Reading mutations at a nanobody interface

The target is a bacterial aspartate/homoserine dehydrogenase NAD-binding domain-containing protein, with this sequence: MTEHNIAIVGLGRVGTVFLQRMLARREEGVNIVRVAQLSKTDGLKMAEEAGLPTGTIDDIVAEGSGVDVIFDLTGSPDVRQQLREKLAAAGNRHTVIAPESIARLMWTLMETGEDLPEVHAAGGY

The starting binder is a nanobody (VHH): QVQLVESGGGLVQAGDSLRLSCAASGLTSKDYVLGWFRQAPGREREFVASIDSDEDPVYGTDSVKGRFAISRDNAKNTMYLQMNSLKPEDTAVYYCAAIDPDYYDSDPKYWGQGTQVTVSS

Structure prediction before any mutation:
Amino acid sequence: MTEHNIAIVGLGRVGTVFLQRMLARREEGVNIVRVAQLSKTDGLKMAEEAGLPTGTIDDIVAEGSGVDVIFDLTGSPDVRQQLREKLAAAGNRHTVIAPESIARLMWTLMETGEDLPEVHAAGGY
Amino acid sequence: QVQLVESGGGLVQAGDSLRLSCAASGLTSKDYVLGWFRQAPGREREFVASIDSDEDPVYGTDSVKGRFAISRDNAKNTMYLQMNSLKPEDTAVYYCAAIDPDYYDSDPKYWGQGTQVTVSS
């Protein structure tokens, strides 16, 4: 089974639901390397209870090419810019940033029967 | 008009303790997440700790978590950062910030002016 190393930035209402599903699928080759959240949301509590590494965007970038995909679920243009700049400064040409729209496409294709919350009014980007 | 005013910075020796305070006024919601950020010379501003209205803290790194403690007095609308076992690498300008609860991990909406903490070896 191919392992996919992912990181999640933003564990608000959208990120929490996404995290819950990724945790349920860990045996299917999803490895959650680290999550980043600046306040104690339900999602961050869930990550801590599952024993996941937590931290900041800098901690995720420090993982280097050990992260295949970073899911940016914050709805923040500033977070998007920070991730781009930090990956470029680190010389990382491996790690891909997946915006919320990609996470929603994946959600549709997984046929979960559940919807991701619509929280970010301007589409996040 | 929102104001965040830091105090308690100064020059100390390695191993010392300091307690920073942030007095918040003019916030229209009790639900704002309050946080501390710091910026050392030549470095980007980095997250130190935050605390929500339920007094649940989040810390930026394990080394900070073991040495720093954030607290909040909701009656005074004041946040504190207790910094113990200070090291020269903790030298920075420390900023109080208010983080919009609708964007839990991104853009602080308001910033204080900062207070200098200098730790000599």
């Amino acid at each position: 089974m191919t392992e996919h190393n992912i990181a999640i930035v933003g564990l608000g209402r959208v990120g929490t639901v996404f995290l819950q599903r990724m945790l349920a699928r860990r045996e299917e080759g999803v490895n959650i390397v680290r999550v980043a959240q600046l306040s104690k949301t339900d999602g961050l509590k869930m990550a801590e209870e599952a024993g996941l590494p937590t931290g900041t965007i800098d901690d995720i970038v420090a993982e280097g090419s050990g992260v295949d995909v970073i899911f940016d679920l914050t709805g923040s243009p500033d977070v998007r810019q920070q991730l781009r700049e930090k990956l470029a400064a680190a010389g990382n040409r491996h790690t891909v940033i997946a915006p919320e729209s990609i996470a929603r496409l994946m959600w549709t294709l997984m046929e979960t029967g559940e919807d991701l919350p619509e929280v970010h009014a301007a589409g996040g980007y | 008009q929102v104001q965040l005013v830091e105090s308690g910075g100064g020059l100390v020796q390695a191993g010392d303790s300091l307690r920073l305070s942030c007095a918040a006024s003019g916030l229209t919601s009790k639900d704002y997440v309050l946080g501390w950020f710091r910026q050392a010379p030549g470095r980007e501003r980095e997250f130190v700790a935050s605390i929500d209205s339920d007094e649940d803290p989040v810390y930026g790194t394990d080394s900070v978590k073991g040495r720093f403690a954030i607290s909040r007095d909701n009656a005074k609308n004041t946040m504190y950062l207790q910094m113990n076992s200070l090291k020269p690498e903790d030298t920075a300008v420390y900023y109080c910030a208010a983080i919009d609860p609708d964007y839990y991990d991104s853009d602080p909406k308001y910033w204080g002016q900062g207070t200098q903490v200098t730790v000599s070896s």

The target site includes loops at Gly12, Gln37 to Thr41 and Thr74, and helical stretches around Arg13, Lys45, Ile57 and Asp78 to Lys86. Numbering is sequential along each chain, rather than by an antibody scheme. All structures here are models, and all effects on binding are computed from them, not measured. Each trial mutates the current lead and is compared with it.

What do p.Asp102Asn and p.Tyr104Glu do in the binder's third binding loop, CDR3? The pair is predicted to be helpful. The starting design has no reliable placement on the target, but now Glu104 lies against target Gly12, Arg13 and Val14, hydrogen-bonding to the backbone of the last two and forming a salt bridge with Arg13. The binder's Asn102 backbone also bonds to that arginine. Both mutations enter the current lead.

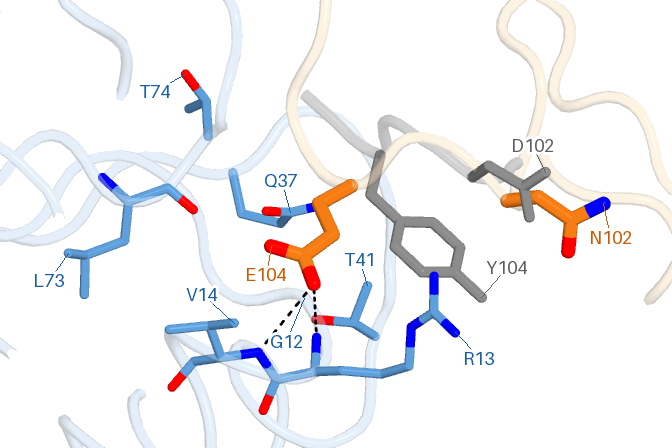
Mutations p.Tyr104Glu and p.Asp102Asn near target Gly12, Arg13 and Val14, with old side chains gray, new ones orange and target residues blue. Each close-up shows one of several predicted models, with close polar atoms joined by dashes; some don't hold up in repeat predictions, and the text doesn't count them.

How does CDR3 take p.Glu104Leu, p.Asp105Thr, p.Ser106His and p.Asp107Phe? The calculation strongly disfavors the set, and the binder loses its defined placement. Leucine cannot reproduce Glu104's polar bonds around target Arg13, which may outweigh relieving the repulsion between binder Asp107 and target Asp78. All four are dropped.

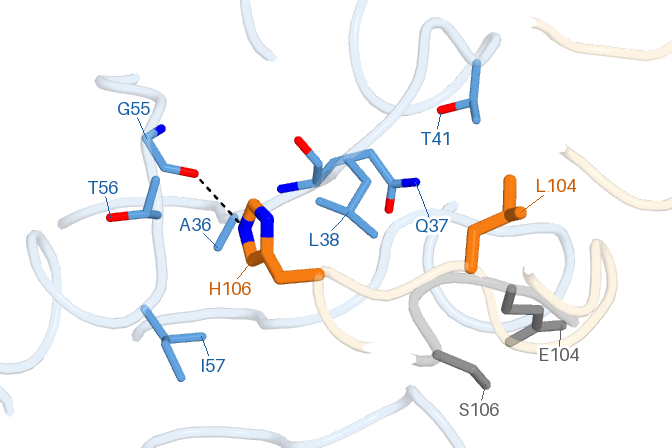
Mutations p.Glu104Leu and p.Ser106His, with target Ala36 to Leu38 and Gly55 to Ile57.

What follows from p.Val33Ser in CDR1, p.Val58Glu in CDR2 and p.Asp107Lys in CDR3? Together they are predicted to be very harmful, and are discarded. No dependable complex emerges. In the current lead, Val33 rests on target Ser39, and Val58 on Leu38, Ser39, Lys40 and Leu44. Making both valines polar plausibly costs more than a lysine near target Asp78 could repay.

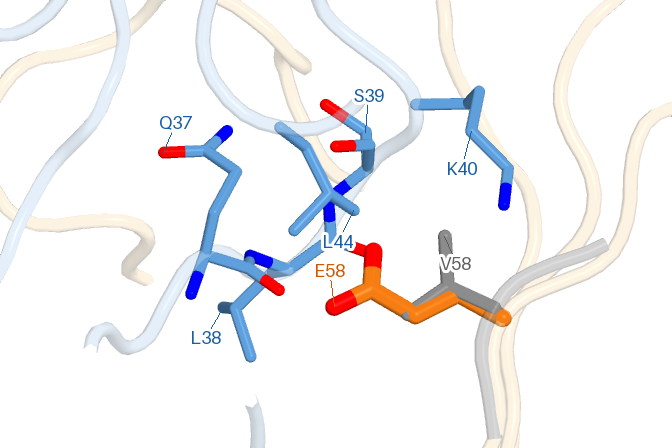
Mutation p.Val58Glu, overlaid on the earlier pose, beside target Gln37 to Lys40 and Leu44.

What about p.Ile99Trp alone, in CDR3? It is favored by the calculation and kept. Both side chains touch target Leu38, but the indole offers a broader nonpolar face, and the binder shifts. Its Asp56 gains a salt bridge with target Lys45, while Glu104 trades its bond to the Arg13 backbone for one to Gln37. Framework Glu44 and Glu46 also move away from the target's acidic Glu85 and Asp58. The benefit may come from this repositioning as much as from the ring itself.

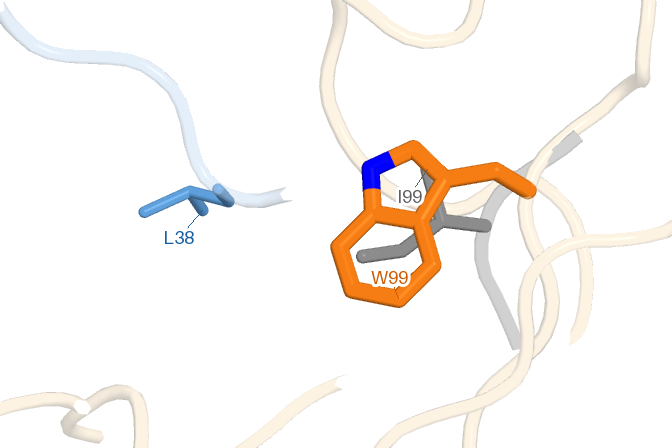
Mutation p.Ile99Trp beside target Leu38.

How do p.Val33Thr, p.Ser50Gln, p.Val58Met and p.Trp99Tyr fare? This combination, spanning all three CDRs, is predicted to be very harmful. The model cannot settle on a complex, and the current lead stands. All four original residues meet target Leu38 or Ser39, with binder Ser50 hydrogen-bonding to the Leu38 backbone. Longer side chains at 50 and 58 may crowd this patch, though no mutation is tested separately.

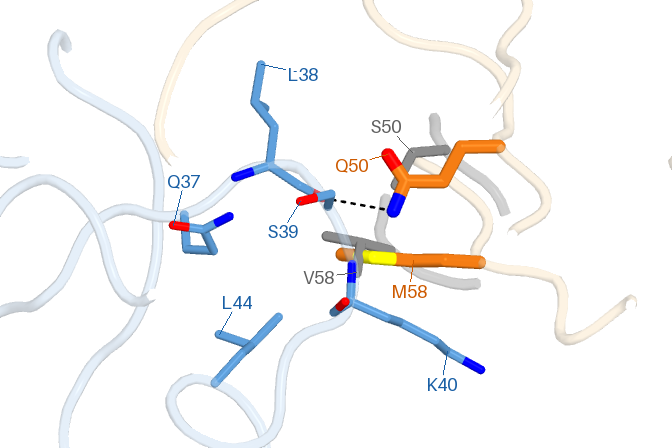
Mutations p.Val58Met and p.Ser50Gln, with target Gln37 to Lys40 and Leu44.

What happens with p.Ser53Tyr in CDR2 and p.Glu104Tyr and p.Asp105Pro in CDR3? The calculation favors them, and all three are carried forward. The binder shifts again. Where Glu104 offered a backbone bond to target Gln37, Tyr104 nestles among Val9, Gly10, Gln37, Leu38, Thr74 and Val79, a partly nonpolar pocket suited to a ring. Binder position 105 leaves target Gly10, Gly12 and Thr74 for Leu38, while position 53 makes no lasting contact either way. The starting design also has Tyr104, so its value apparently depends on its surroundings.

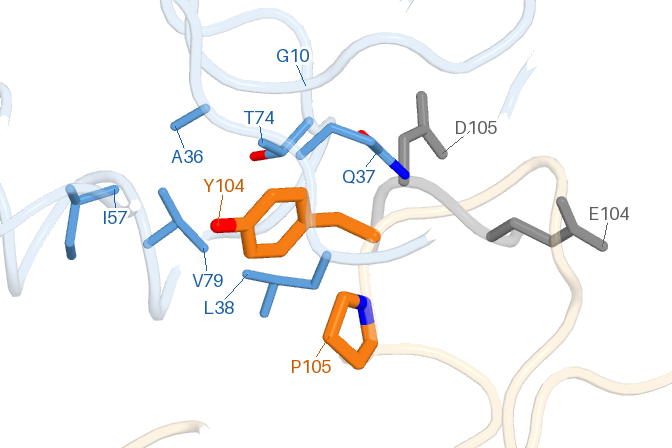
Mutations p.Glu104Tyr and p.Asp105Pro, with the old binder overlaid on the new pose, near target Gln37, Leu38, Thr74 and Val79.

What is the effect of p.Asp52Gly in CDR2 with p.Asp107Arg in CDR3? The pair is predicted to be helpful and joins the current lead. Asp107 had no persistent contact, whereas the long, positive Arg107 reaches target Asp78 and forms a salt bridge. Gly52 gives up a glancing contact with target Lys40. Nearby, binder Asp56 switches its salt bridge from target Lys45 to Lys40, and binder Asp54 takes over Lys45. Better charge pairing is a likely explanation.

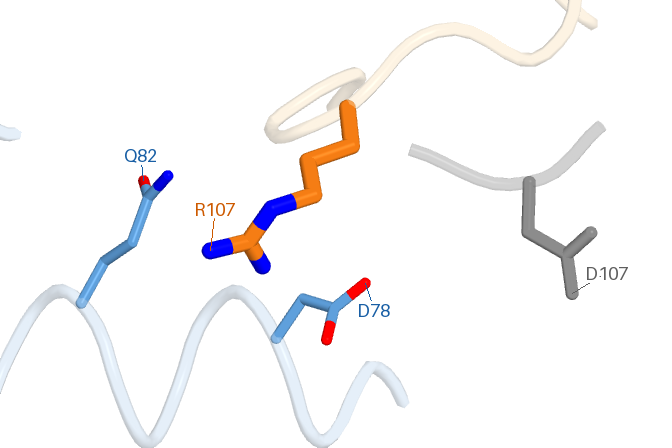
Mutation p.Asp107Arg, with the old binder overlaid on the new pose, beside target Asp78 and Gln82.

What does p.Pro108Tyr do by itself in CDR3? It is strongly disfavored by the calculation and set aside. The tyrosine touches target Asp78, which the proline did not steadily reach, but binder Asp56 loses its salt bridge with target Lys40. These changes hardly explain so large a setback; proline may have helped shape this version of the loop.

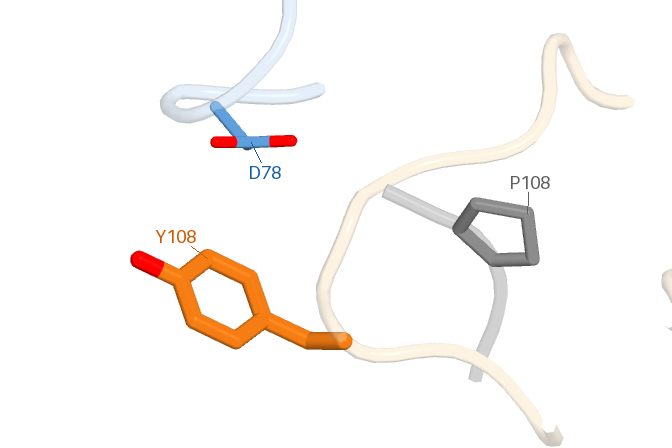
Mutation p.Pro108Tyr, with the old binder overlaid on the new pose, beside target Asp78.

And if p.Pro108Tyr comes with p.Gly52Asp, p.Pro101Glu and p.Tyr103Asp? This set is predicted to be helpful and becomes the current lead. Binder Glu101 keeps proline's backbone bonds to target Gln37 and Ser39, and Asp103 replaces a faint contact with a backbone bond to Gln37. Binder Asp52 grazes target Lys40, and Tyr108 again meets Asp78. Arg107 adds a backbone bond to target Asp78, contact with Gln82 and a salt bridge with Glu85, although binder Asp54 and Asp56 lose their salt bridges. The other mutations evidently offset or remove the cost of Tyr108.

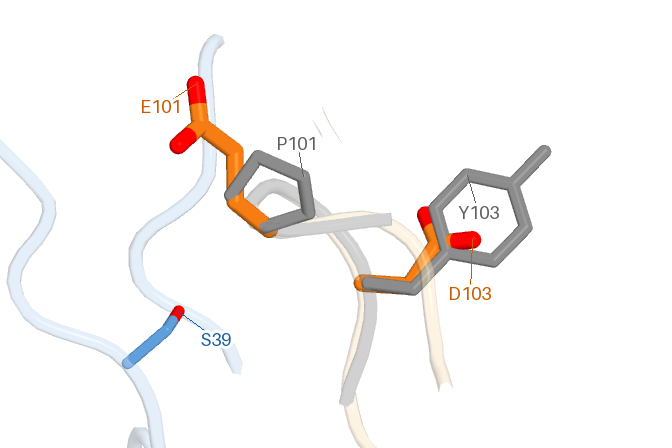
Mutations p.Pro101Glu and p.Tyr103Asp, with target Ser39.

What comes of restoring starting residues with p.Trp99Ile, p.Glu101Pro, p.Asp103Tyr and p.Arg107Asp? The calculation strongly disfavors this reversal, which is not kept. No reliable placement remains. The set removes the indole from target Leu38, alters two residues whose backbones hold Gln37, and replaces the partner of target Asp78 and Glu85 with another acid. Any of these could contribute.

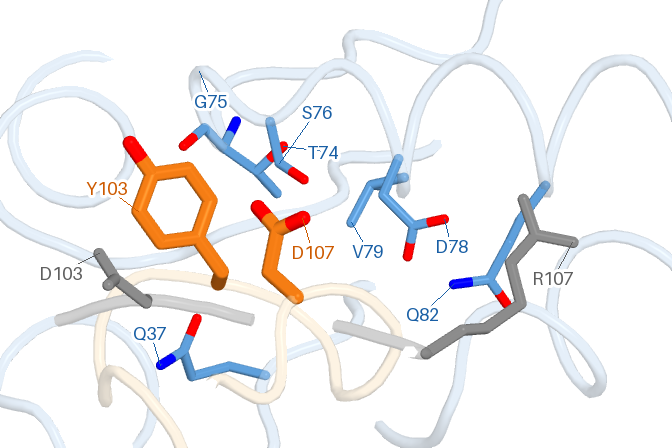
Mutations p.Arg107Asp and p.Asp103Tyr, overlaid on the earlier pose, near target Gln37, Thr74, Asp78 and Gln82.

How does CDR3 respond to p.Glu101Tyr, p.Asn102His, p.Tyr104Gly and p.Pro105Ile? They are predicted to be very harmful, leaving the complex uncertain, and are rejected. In the current lead, Tyr104 contacts target Ala36, Gln37, Leu38, Ile57, Thr74 and Val79 and hydrogen-bonds to the Ile57 backbone. Glycine would leave that space empty. This is the obvious suspect, but the other mutations also alter residues touching target Gly12, Arg13 and Gln37 to Ser39.

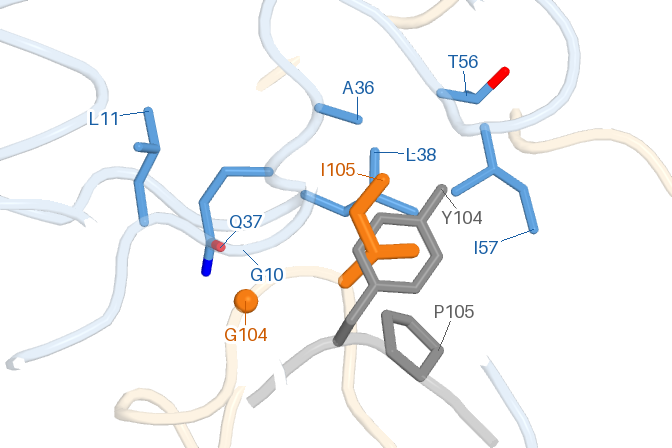
Mutations p.Tyr104Gly and p.Pro105Ile, overlaid on the earlier pose, near target Ala36 to Leu38 and Ile57.

Where do p.Val58Ile, p.Asp103Arg and p.Ser106Glu lead? The trio is strongly disfavored by the calculation and goes no further. Again the placement is undefined. Isoleucine adds bulk where binder Val58 fits against target Leu38 to Lys40 and Leu44. Arginine could disturb the backbone bond from binder position 103 to target Gln37, and glutamate puts negative charge where Ser106 brushes target Asp78.

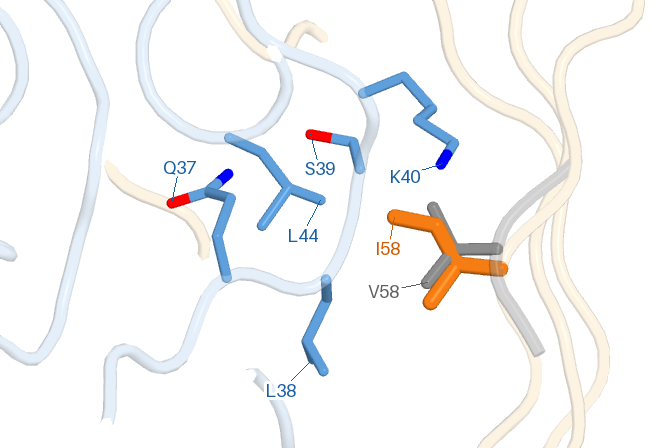
Mutation p.Val58Ile beside target Gln37 to Lys40 and Leu44.

What do p.Asn102Asp and p.Arg107Asp do together? They are predicted to be harmful, so the current lead stays. Binder Asp102 keeps the contacts with target Gly12 and Arg13, and adds a salt bridge with Arg13 and a bond to its backbone. However, Asp107 forfeits the salt bridges with target Asp78 and Glu85 and sets like charge beside Asp78. Binder Asp103 also loses its bond to target Gln37. These losses seem to outweigh the new ion pair.

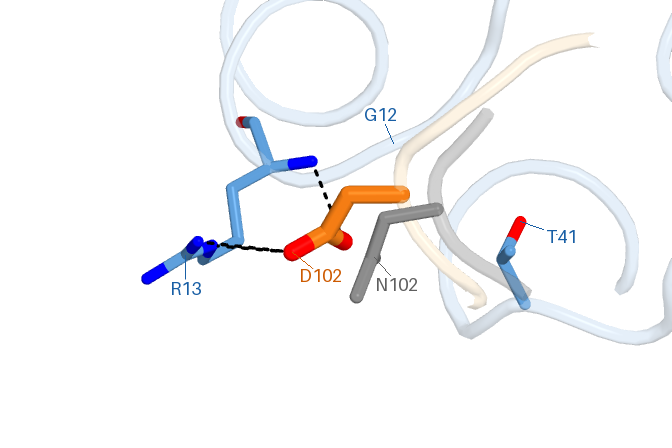
Mutation p.Asn102Asp beside target Gly12, Arg13 and Thr41.

How about p.Asp52Tyr, p.Asp103Asn, p.Ser106Asp and p.Arg107Asp? The calculation strongly disfavors the group, and it is dropped. Binder Tyr52 only skims target Lys40, as aspartate did, and Asn103 lacks the bond to Gln37. Asp106 gains a hydrogen bond to target Gln82, but it and Asp107 now put two acids beside target Asp78, with arginine's salt bridges gone. Framework Phe37 and Phe47 lose contact with target Leu38 and Thr56, respectively. A new salt bridge from binder Glu55 to target Lys45 apparently cannot compensate.

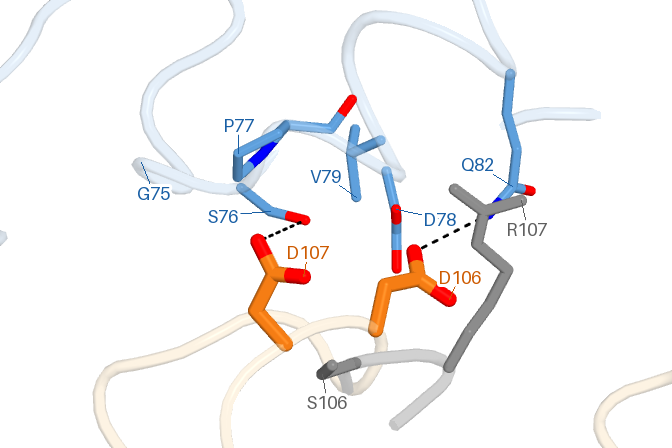
Mutations p.Arg107Asp and p.Ser106Asp, with the old binder overlaid on the new pose, near target Asp78, Val79 and Gln82.

What does p.Asp56Tyr do in CDR2? It is predicted to be harmful and is not adopted. Both residues lie against target Lys40, but tyrosine lacks the complementary charge. Binder Asn102 and Ser106 gain hydrogen bonds, yet Val58 loses target Leu38, and Glu101 and Asp103 lose backbone bonds to target Ser39 and Gln37, respectively. The ring may loosen the fit around that target loop.

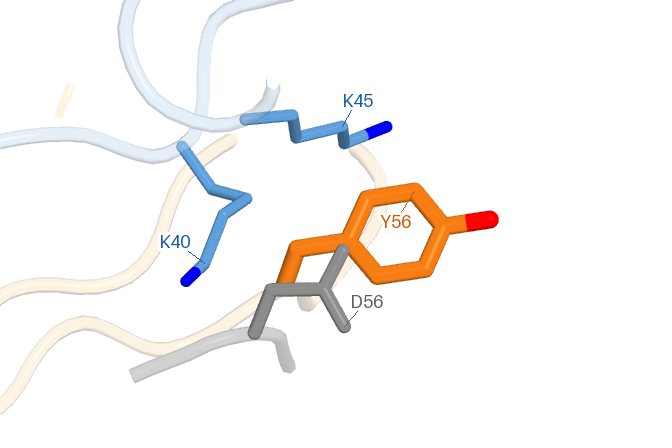
Mutation p.Asp56Tyr beside target Lys40 and Lys45.

The best design overall comes from the ninth trial. It has a confidently modelled interface and is strongly favored over the start by the calculation: QVQLVESGGGLVQAGDSLRLSCAASGLTSKDYVLGWFRQAPGREREFVASIDYDEDPVYGTDSVKGRFAISRDNAKNTMYLQMNSLKPEDTAVYYCAAWDENDYPSRYKYWGQGTQVTVSS

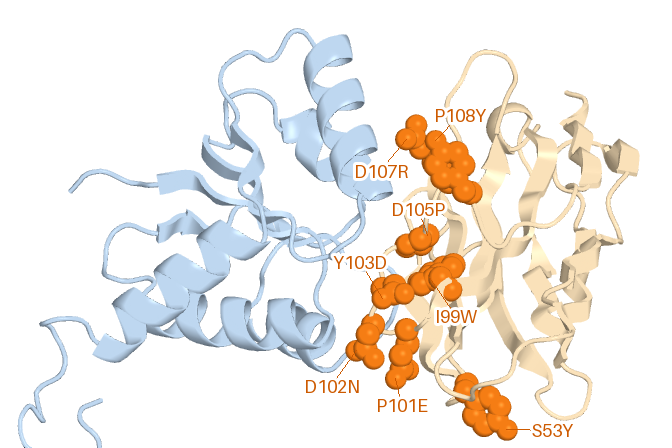
The final complex, with the target pale blue, the binder pale orange and side chains that differ from the start as orange spheres.

For this target, the predictions favor a binder that surrounds Leu38 with nonpolar side chains: Trp99, Pro105, Val58 and framework Phe37 and Phe47. They favor an aromatic at binder position 104, reaching toward target Ile57 and Val79, and backbone bonds from positions 101 and 103 to the target's Gln37 to Ser39 loop. At the edges, they favor binder Arg107 facing target Asp78 and Glu85, and aspartate over tyrosine at binder position 56, beside target Lys40. Only Trp99 is a gain shown in isolation; the other gains come in groups.

The predictions argue against acids facing target Asp78, against removing the ring at binder position 104 from the final loop, and against sets that replace the compact binder residues Val33, Ser50 and Val58. Tyrosine at binder position 108 is favored only in company, so it should be judged with the rest of its loop.